# Nanobody design against a Hymenoscyphus hydrophobin

The target is a hydrophobin from Hymenoscyphus: MKHTIFLITTLAAWASASKQYCNTGTDGDGSCEKQGWNTFCCMNNPNEPDFQITRTVLDTSNAPNGFDNCGPGNNGKVSCCDPKEK

The starting binder is a nanobody, numbered sequentially along its chain: QVQLVESGGGSVQAGGSLRLSCAASGYTSYINIYGWFRQAPGKEREGVAALNRYLGSTYYADSVKGRFTVSLDNAKNTVYLQMNSLKPEDTALYYCAAVQGGIEPTLDEEDYDYWGQGTQVTVSA

Modelled complex:
């Protein structure tokens, strides 16, 4: 009798650290800061005047009111970034 | 930008107590860690106490453990250093400092992003 060996491969989903266009900061619920980061509003739009800082988004978060959108037209996402990223 | 202003310094006899205050202003929600440093005449500046405002953890220099307590009033954006059982060796210019981001309360001054101007503490024998 042939033994069939099933290889179970788990692919660790790498969190894709994507760069986005962020403001200078926004209020959050403190969850970013508890991870040693800060809270920013970030979007994919390079043409928004107050969103000129390119940052790596490390996690998502919420505003103090519990919503996760921010910025003009609610087109931004409340995001955790390392304030000391170069 | 963040500004830090210390107050509460003065002269006291050995064995006495003082409470220093550090009023933080500007965008203080970005400050994760507050620290107190001191510099005696002719010595290098040294870390005294630090606090993570979001996790509540603290760290103290061995020379002040059990005598000094760092605390925070979030509503007033004010950090305190309660100094008890003061000794002449505690005589120094005391600085408040702050770190943007980070987790560990640190006494390494090179980690600190913002600095106050200092308040003088003088402990006489």
């Amino acid at each position: 009798m042939k033994h069939t060996i099933f290889l179970i491969t788990t692919l660790a989903a790498w969190a894709s650290a994507s760069k986005q266009y962020c403001n200078t900061g926004t209020d959050g619920d403190g969850s970013c800061e508890k991870q040693g980061w800060n809270t920013f509003c970030c979007m994919n739009n390079p043409n928004e005047p107050d969103f000129q800082i390119t940052r790596t988004v490390l996690d998502t978060s919420n505003a103090p009111n519990g919503f996760d959108n921010c910025g003009p037209g609610n087109n931004g996402k409340v995001s955790c970034c390392d304030p000391k990223e170069k | 930008q963040v500004q830090l202003v210390e107050s509460g310094g003065g002269s006291v006899q050995a064995g006495g107590s003082l409470r220093l205050s550090c009023a933080a202003s500007g965008y203080t929600s970005y400050i994760n860690i507050y620290g107190w440093f001191r510099q005696a005449p002719g010595k290098e500046r040294e870390g005294v106490a630090a606090l993570n405002r979001y996790l509540g953890s603290t760290y103290y220099a061995d020379s002040v453990k059990g005598r000094f307590t760092v605390s925070l009033d979030n509503a007033k954006n004010t950090v305190y250093l309660q100094m008890n059982s003061l000794k002449p060796e505690d005589t120094a210019l005391y600085y408040c400092a702050a770190v943007q981001g980070g987790i560990e309360p640190t006494l390494d001054e090179e980690d600190y992003d913002y600095w106050g101007q200092g308040t003088q503490v003088t402990v006489s024998a």

The structures described here, and the effect of each change on binding, are computed rather than measured.

## Step 1: G102D

The predicted affinity of the G102D variant, set against the starting design, comes out behind. Gly102, in the binder's CDR3, forms a backbone-to-backbone hydrogen bond with target Gly36, whereas the aspartate variant has no reliable pose. So close an approach of two main chains may leave little room for a side chain. The starting design remains the incumbent, the best so far.

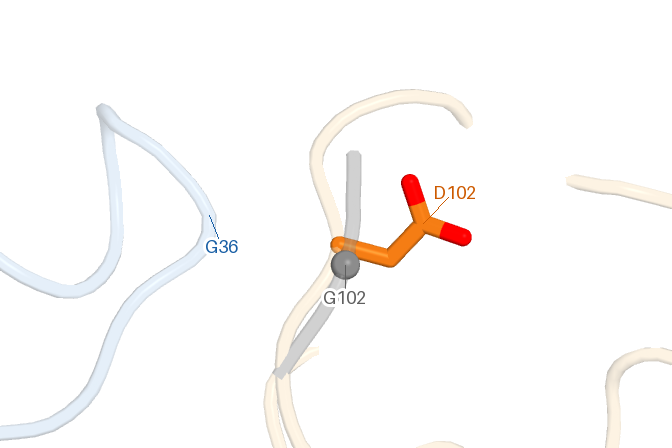
G102D beside target Gly36, with the old residue in gray, the new one in orange and the target in blue. Each close-up shows one of several predicted models, with close polar atoms joined by dashes; the text counts only contacts that most of the models share.

## Step 2: Y30M

In terms of predicted binding, Y30M is an improvement. In CDR1, Tyr30 rests against target Gly25 and Asn38 and hydrogen-bonds to the backbone of target Thr26. Methionine gives up Gly25 and Thr26, lying instead against target Asn38 and Phe40, while its backbone keeps a hydrogen bond to Asn38.

Two further hydrogen bonds appear, from binder Ser29 to target Asp27 and from the backbone of binder Gly101 to target Asn38. Removing the rigid ring may let the loops settle more favorably. This variant becomes the incumbent.

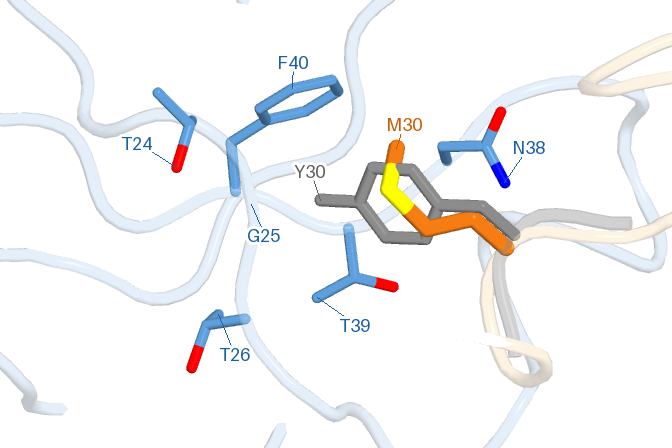
Y30M with target Gly25, Thr26, Asn38 and Phe40.

## Step 3: Y27P/Y54H

Binding-wise, the Y27P/Y54H variant is predicted to be severely impaired. Proline at CDR1 position 27 loses the tyrosine's hydrogen bond to the backbone of target Thr26 and finds no lasting contact. In CDR2, Tyr54 covers target Gly30, Glu33 and Lys34, but the smaller histidine reaches only Glu33. Binder Asn32 also loses its bond to the Glu33 backbone. Either change could be responsible, and neither is kept.

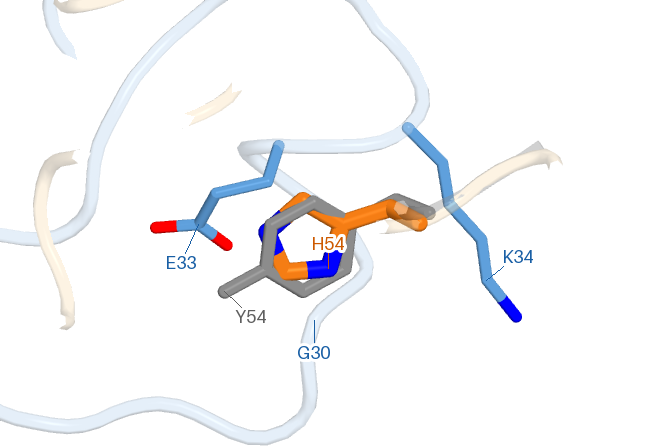
Y54H with target Gly30, Glu33 and Lys34.

## Step 4: S29Y/M30S

The modelled interaction between the target and the S29Y/M30S variant benefits. Ser29 offers a hydrogen bond to target Asp27. Tyrosine instead lies along target Asp27, Gly28 and Glu33, and hydrogen-bonds to Glu33 and to the backbones of target Gly28 and Gly30. A glycine-rich loop leaves its main chain exposed, which plausibly suits a flat ring tipped with a hydroxyl.

Ser30 gives up methionine's packing but preserves the backbone bond to target Asn38, and binder Tyr27 now rests on target Thr26. The contacts point toward Tyr29, although the gain belongs to the pair. Both changes are carried forward.

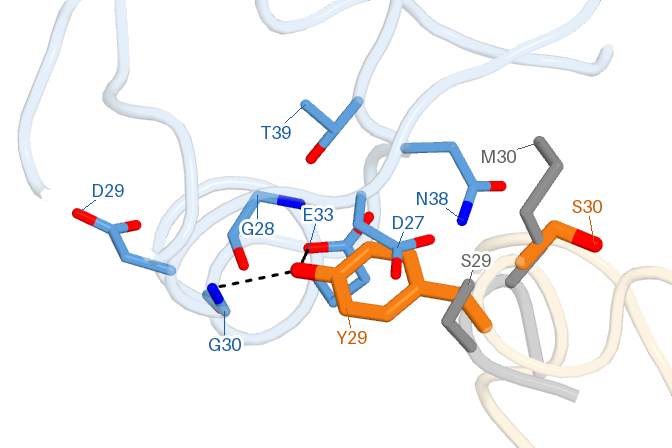
S29Y/M30S with target Asp27, Gly28, Gly30, Glu33 and Asn38.

## Step 5: G102H

The G102H variant is predicted to bind far more weakly than the incumbent. With an imidazole ring where glycine pairs with the backbone of target Gly36, no dependable complex emerges. Histidine is chemically unlike aspartate, so negative charge alone is unlikely to be the difficulty here. Gly102 stays.

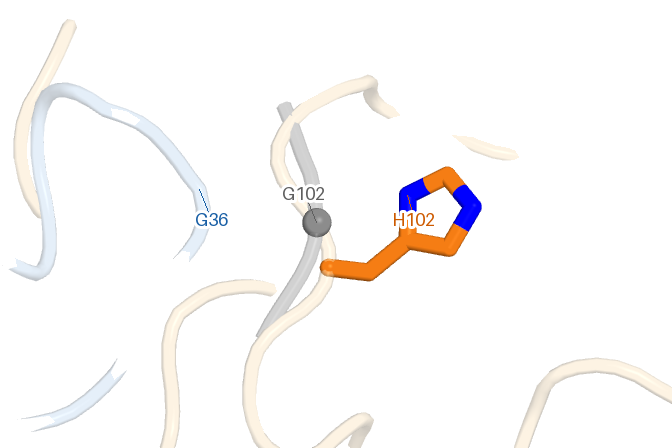
G102H beside target Gly36, with the variant laid onto the earlier design's pose.

## Step 6: Y29S/S30G/N32I/Y54G

The computed affinity of Y29S/S30G/N32I/Y54G falls far behind the incumbent's, and its placement is uncertain. The variant removes both tyrosines that flank target Glu33 and makes position 30 more flexible. It also replaces binder Asn32, which packs against Glu33 and hydrogen-bonds to target Asn38 and the backbones of target Glu33 and Trp37. Isoleucine has no polar side-chain group for such bonds. The four effects cannot be separated, and the set is discarded.

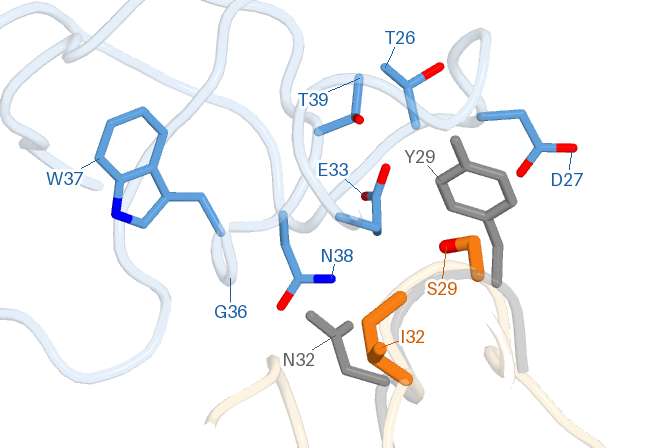
Y29S and N32I, laid onto the earlier design's pose, near target Asp27, Glu33, Trp37 and Asn38.

## Step 7: Y54D

For predicted binding, Y54D is a long way backward from the incumbent. Tyr54 lies against target Gly30 and Glu33, while the aspartate variant finds no convincing pose. This change isolates position 54: losing a broad ring, placing a carboxylate near that of Glu33, or both may explain the drop. Tyrosine is retained.

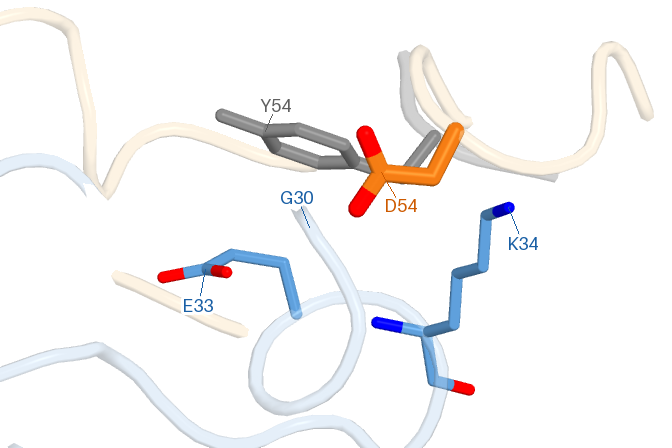
Y54D, laid onto the earlier design's pose, with target Gly30, Glu33 and Lys34.

## Step 8: Y54N/I103Q

The Y54N/I103Q variant is badly impaired in its predicted binding and cannot be placed with confidence. Asparagine removes the ring from target Gly30 and Glu33, this time without adding charge. Glutamine replaces CDR3's Ile103, which packs against target Gln35 and Gly36. Exchanging two packing side chains for amides that are costly to take out of water may weaken both patches. The incumbent stands.

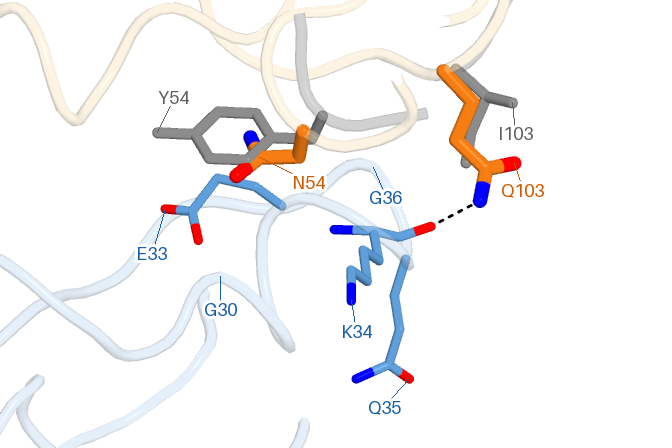
Y54N/I103Q with target Gly30, Glu33, Gln35 and Gly36.

## Step 9: N32F/L55V

The computed interaction between the target and the N32F/L55V variant suffers greatly, leaving no trustworthy pose. Phenylalanine cannot reproduce the hydrogen bonds of Asn32 to target Glu33, Trp37 and Asn38. Valine shortens CDR2's Leu55, which leans on target Lys34. Either loss could matter, and both changes are dropped.

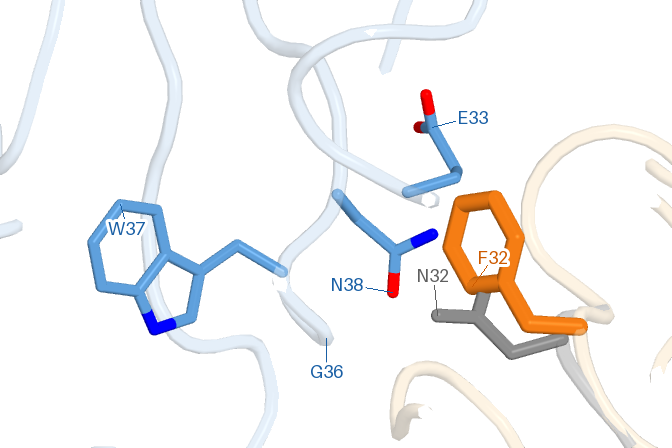
N32F, laid onto the earlier design's pose, among target Glu33, Gly36, Trp37 and Asn38.

## Step 10: Y29M/S30F/Y54G/D111L

Y29M/S30F/Y54G/D111L is expected to bind much more weakly than the incumbent. Met29 only grazes target Asp27, Gly28 and Glu33, without tyrosine's hydrogen bonds. Gly54 leaves target Gly30 and Glu33 and merely brushes target Lys34, on which binder Leu55 no longer packs. In CDR3, Leu111 is as marginal a neighbor of target Lys84 as aspartate is.

Phe30 keeps the backbone bond to target Asn38 and adds packing there and on target Gly25, but this apparently cannot offset the losses. None of the changes is kept.

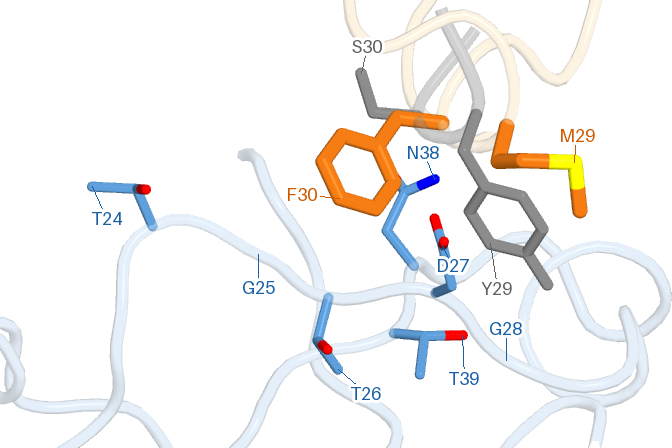
Y29M and S30F with target Gly25, Asp27, Gly28 and Asn38.

## Step 11: R53K/S57A/V99A/Q100N

The predicted affinity of R53K/S57A/V99A/Q100N comes out ahead of the incumbent's. CDR2 positions 53 and 57 have no persistent target contact before or after. In CDR3, Ala99 loses valine's faint touch on target Lys84. Asn100 packs on target Pro83 as glutamine does, and its backbone makes a hydrogen bond to Lys84 that the incumbent lacks.

Elsewhere, the backbone of binder Asp111 bonds to Lys84, and binder Tyr27 bonds to target Asp27. The smaller side chains may help CDR3 settle, but no single change can be credited. All four enter the incumbent.

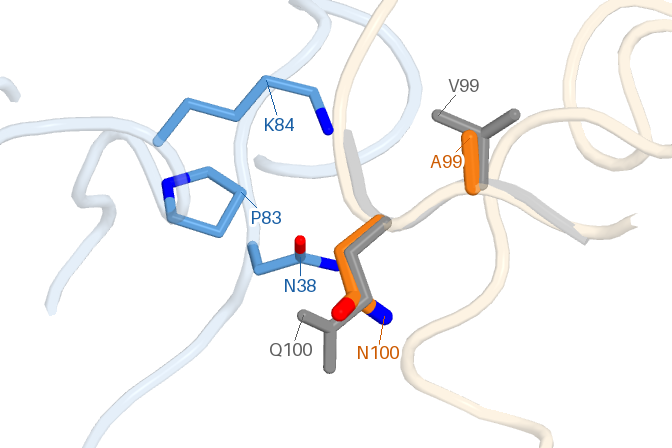
Q100N and V99A with target Asn38, Pro83 and Lys84.

## Step 12: S30L/Y54L

In terms of modelled binding, S30L/Y54L is a setback. Leu30 keeps the backbone bond to target Asn38 and adds packing on it and on target Phe40. Leu54 touches target Gly30, Glu33 and Lys34, where tyrosine now packs only on Glu33.

Meanwhile, binder Tyr29 gains contacts with target Gly25 and Thr26, and binder Tyr27 loses its packing on Thr26 and its bonds to the backbones of target Thr26 and Asp27. This CDR1 rearrangement may cost more than the added packing returns, though the contacts do not settle the matter. The pair is set aside.

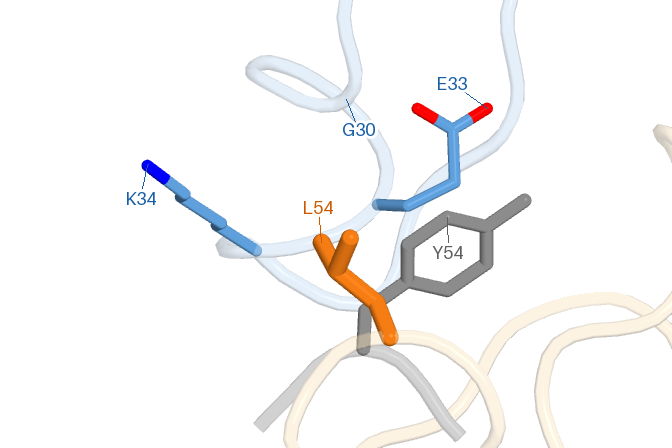
Y54L with target Gly30, Glu33 and Lys34.

## Step 13: Y29G/L55M

Predicted binding is impaired in the Y29G/L55M variant. Gly29 only skims target Glu33 and Asn38, abandoning tyrosine's packing and hydrogen bonds along the target loop. Met55 rests on target Lys34 as leucine does, and binder Tyr54 joins it there. The bonds from binder Tyr27 to target Asp27 and from binder Asp111 to target Lys84 disappear. The missing ring is the likelier cause, although it is not isolated. The incumbent is retained.

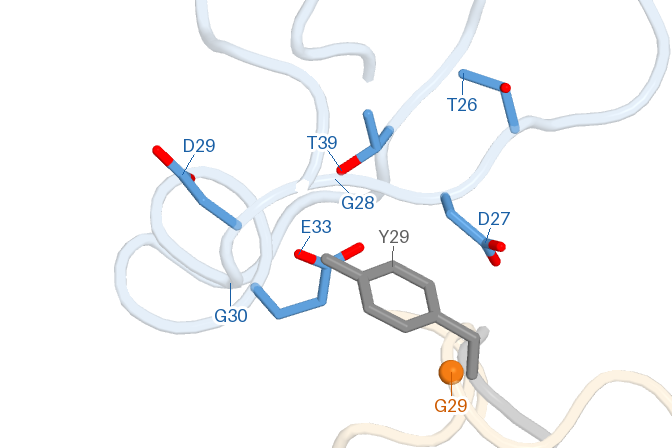
Y29G with target Asp27, Gly28, Gly30 and Glu33.

## Step 14: N32Y

The modelled interaction suffers heavily with N32Y, and no reliable pose is found. The compact amide of Asn32 links target Glu33, Trp37 and Asn38. Tyrosine can also form hydrogen bonds, but its hydroxyl sits beyond a bulky ring. Together with the isoleucine and phenylalanine variants, this single change suggests that the site needs a short polar group. Asn32 stays.

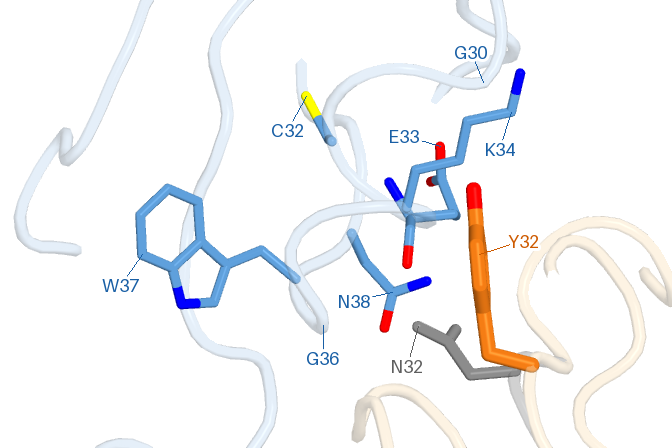
N32Y, laid onto the earlier design's pose, among target Glu33, Gly36, Trp37 and Asn38.

## Step 15: G102Y

The G102Y variant is predicted to bind far more weakly than the incumbent, and its position on the target is unresolved. A large ring probably obstructs the close backbone pairing of binder Gly102 with target Gly36. The change is rejected.

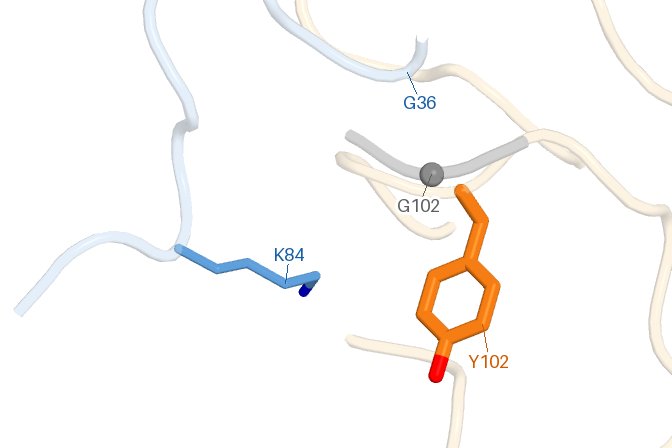
G102Y with target Gly36 and Lys84.

## Step 16: G102N

The expected affinity of G102N comes out far behind the incumbent's, again without a credible pose. Even a modest, neutral side chain appears incompatible with the bond to target Gly36. Tight space, or a backbone conformation that favors glycine, would fit all four replacements. Gly102 is kept.

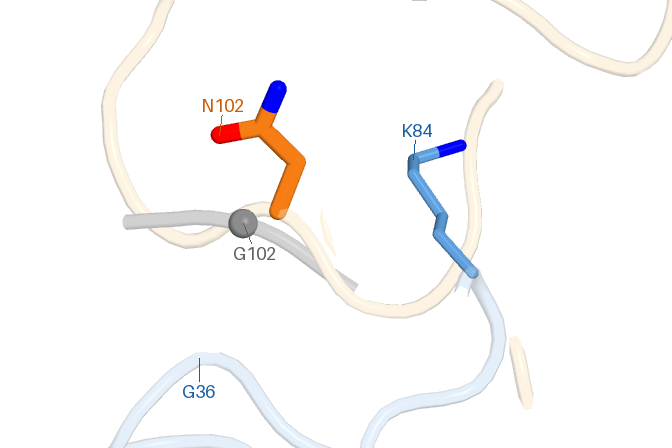
G102N, laid onto the earlier design's pose, with target Gly36 and Lys84.

## The resulting design

The best design is the incumbent from step 11, which differs from the start by S29Y/Y30S/R53K/S57A/V99A/Q100N. Its interface is modelled with confidence, and it is predicted to bind far better than the starting nanobody.

Its sequence is: QVQLVESGGGSVQAGGSLRLSCAASGYTYSINIYGWFRQAPGKEREGVAALNKYLGATYYADSVKGRFTVSLDNAKNTVYLQMNSLKPEDTALYYCAAANGGIEPTLDEEDYDYWGQGTQVTVSA

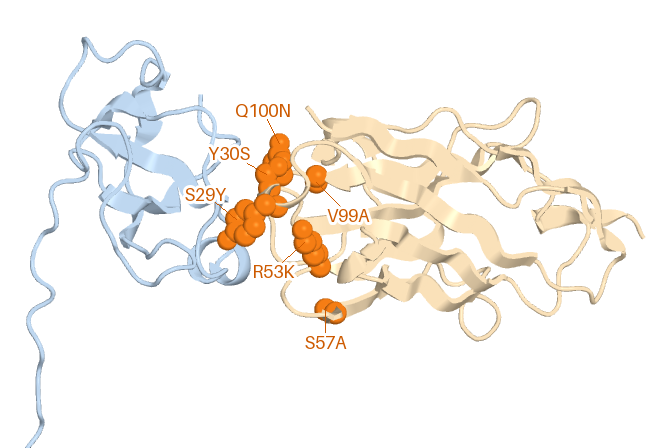
The final complex, with the target in pale blue, the binder in pale orange and the side chains that differ from the start as orange spheres.

## What this target wants from a binder

The predictions favor a binder that hydrogen-bonds to the target's exposed main chain. In CDR1, Tyr27 and Tyr29 provide rings and hydroxyls along the target loop from Gly25 to Gly30, while Asn32 supplies a short amide for target Glu33, Trp37 and Asn38. Position 30 bonds to Asn38 through its backbone, and serine suffices there alongside Tyr29.

In CDR2, the favored residues are tyrosine at 54, against target Glu33, and an aliphatic side chain such as leucine at 55, against target Lys34. In CDR3, the backbones of Gly101 and Gly102 engage target Asn38 and Gly36, and nonpolar Ile103 covers target Gln35 and Gly36. Asn100 rests on target Pro83, and target Lys84 is held by the backbones of Asn100 and Asp111 and a salt bridge from Asp113.

The predictions argue most directly against replacing binder Gly102, putting a bulky ring at 32 or placing aspartate at 54. Evidence from combined changes also discourages giving up the tyrosines at 27 and 29, or accepting extra hydrophobic packing at the expense of hydrogen bonds to the target's backbone.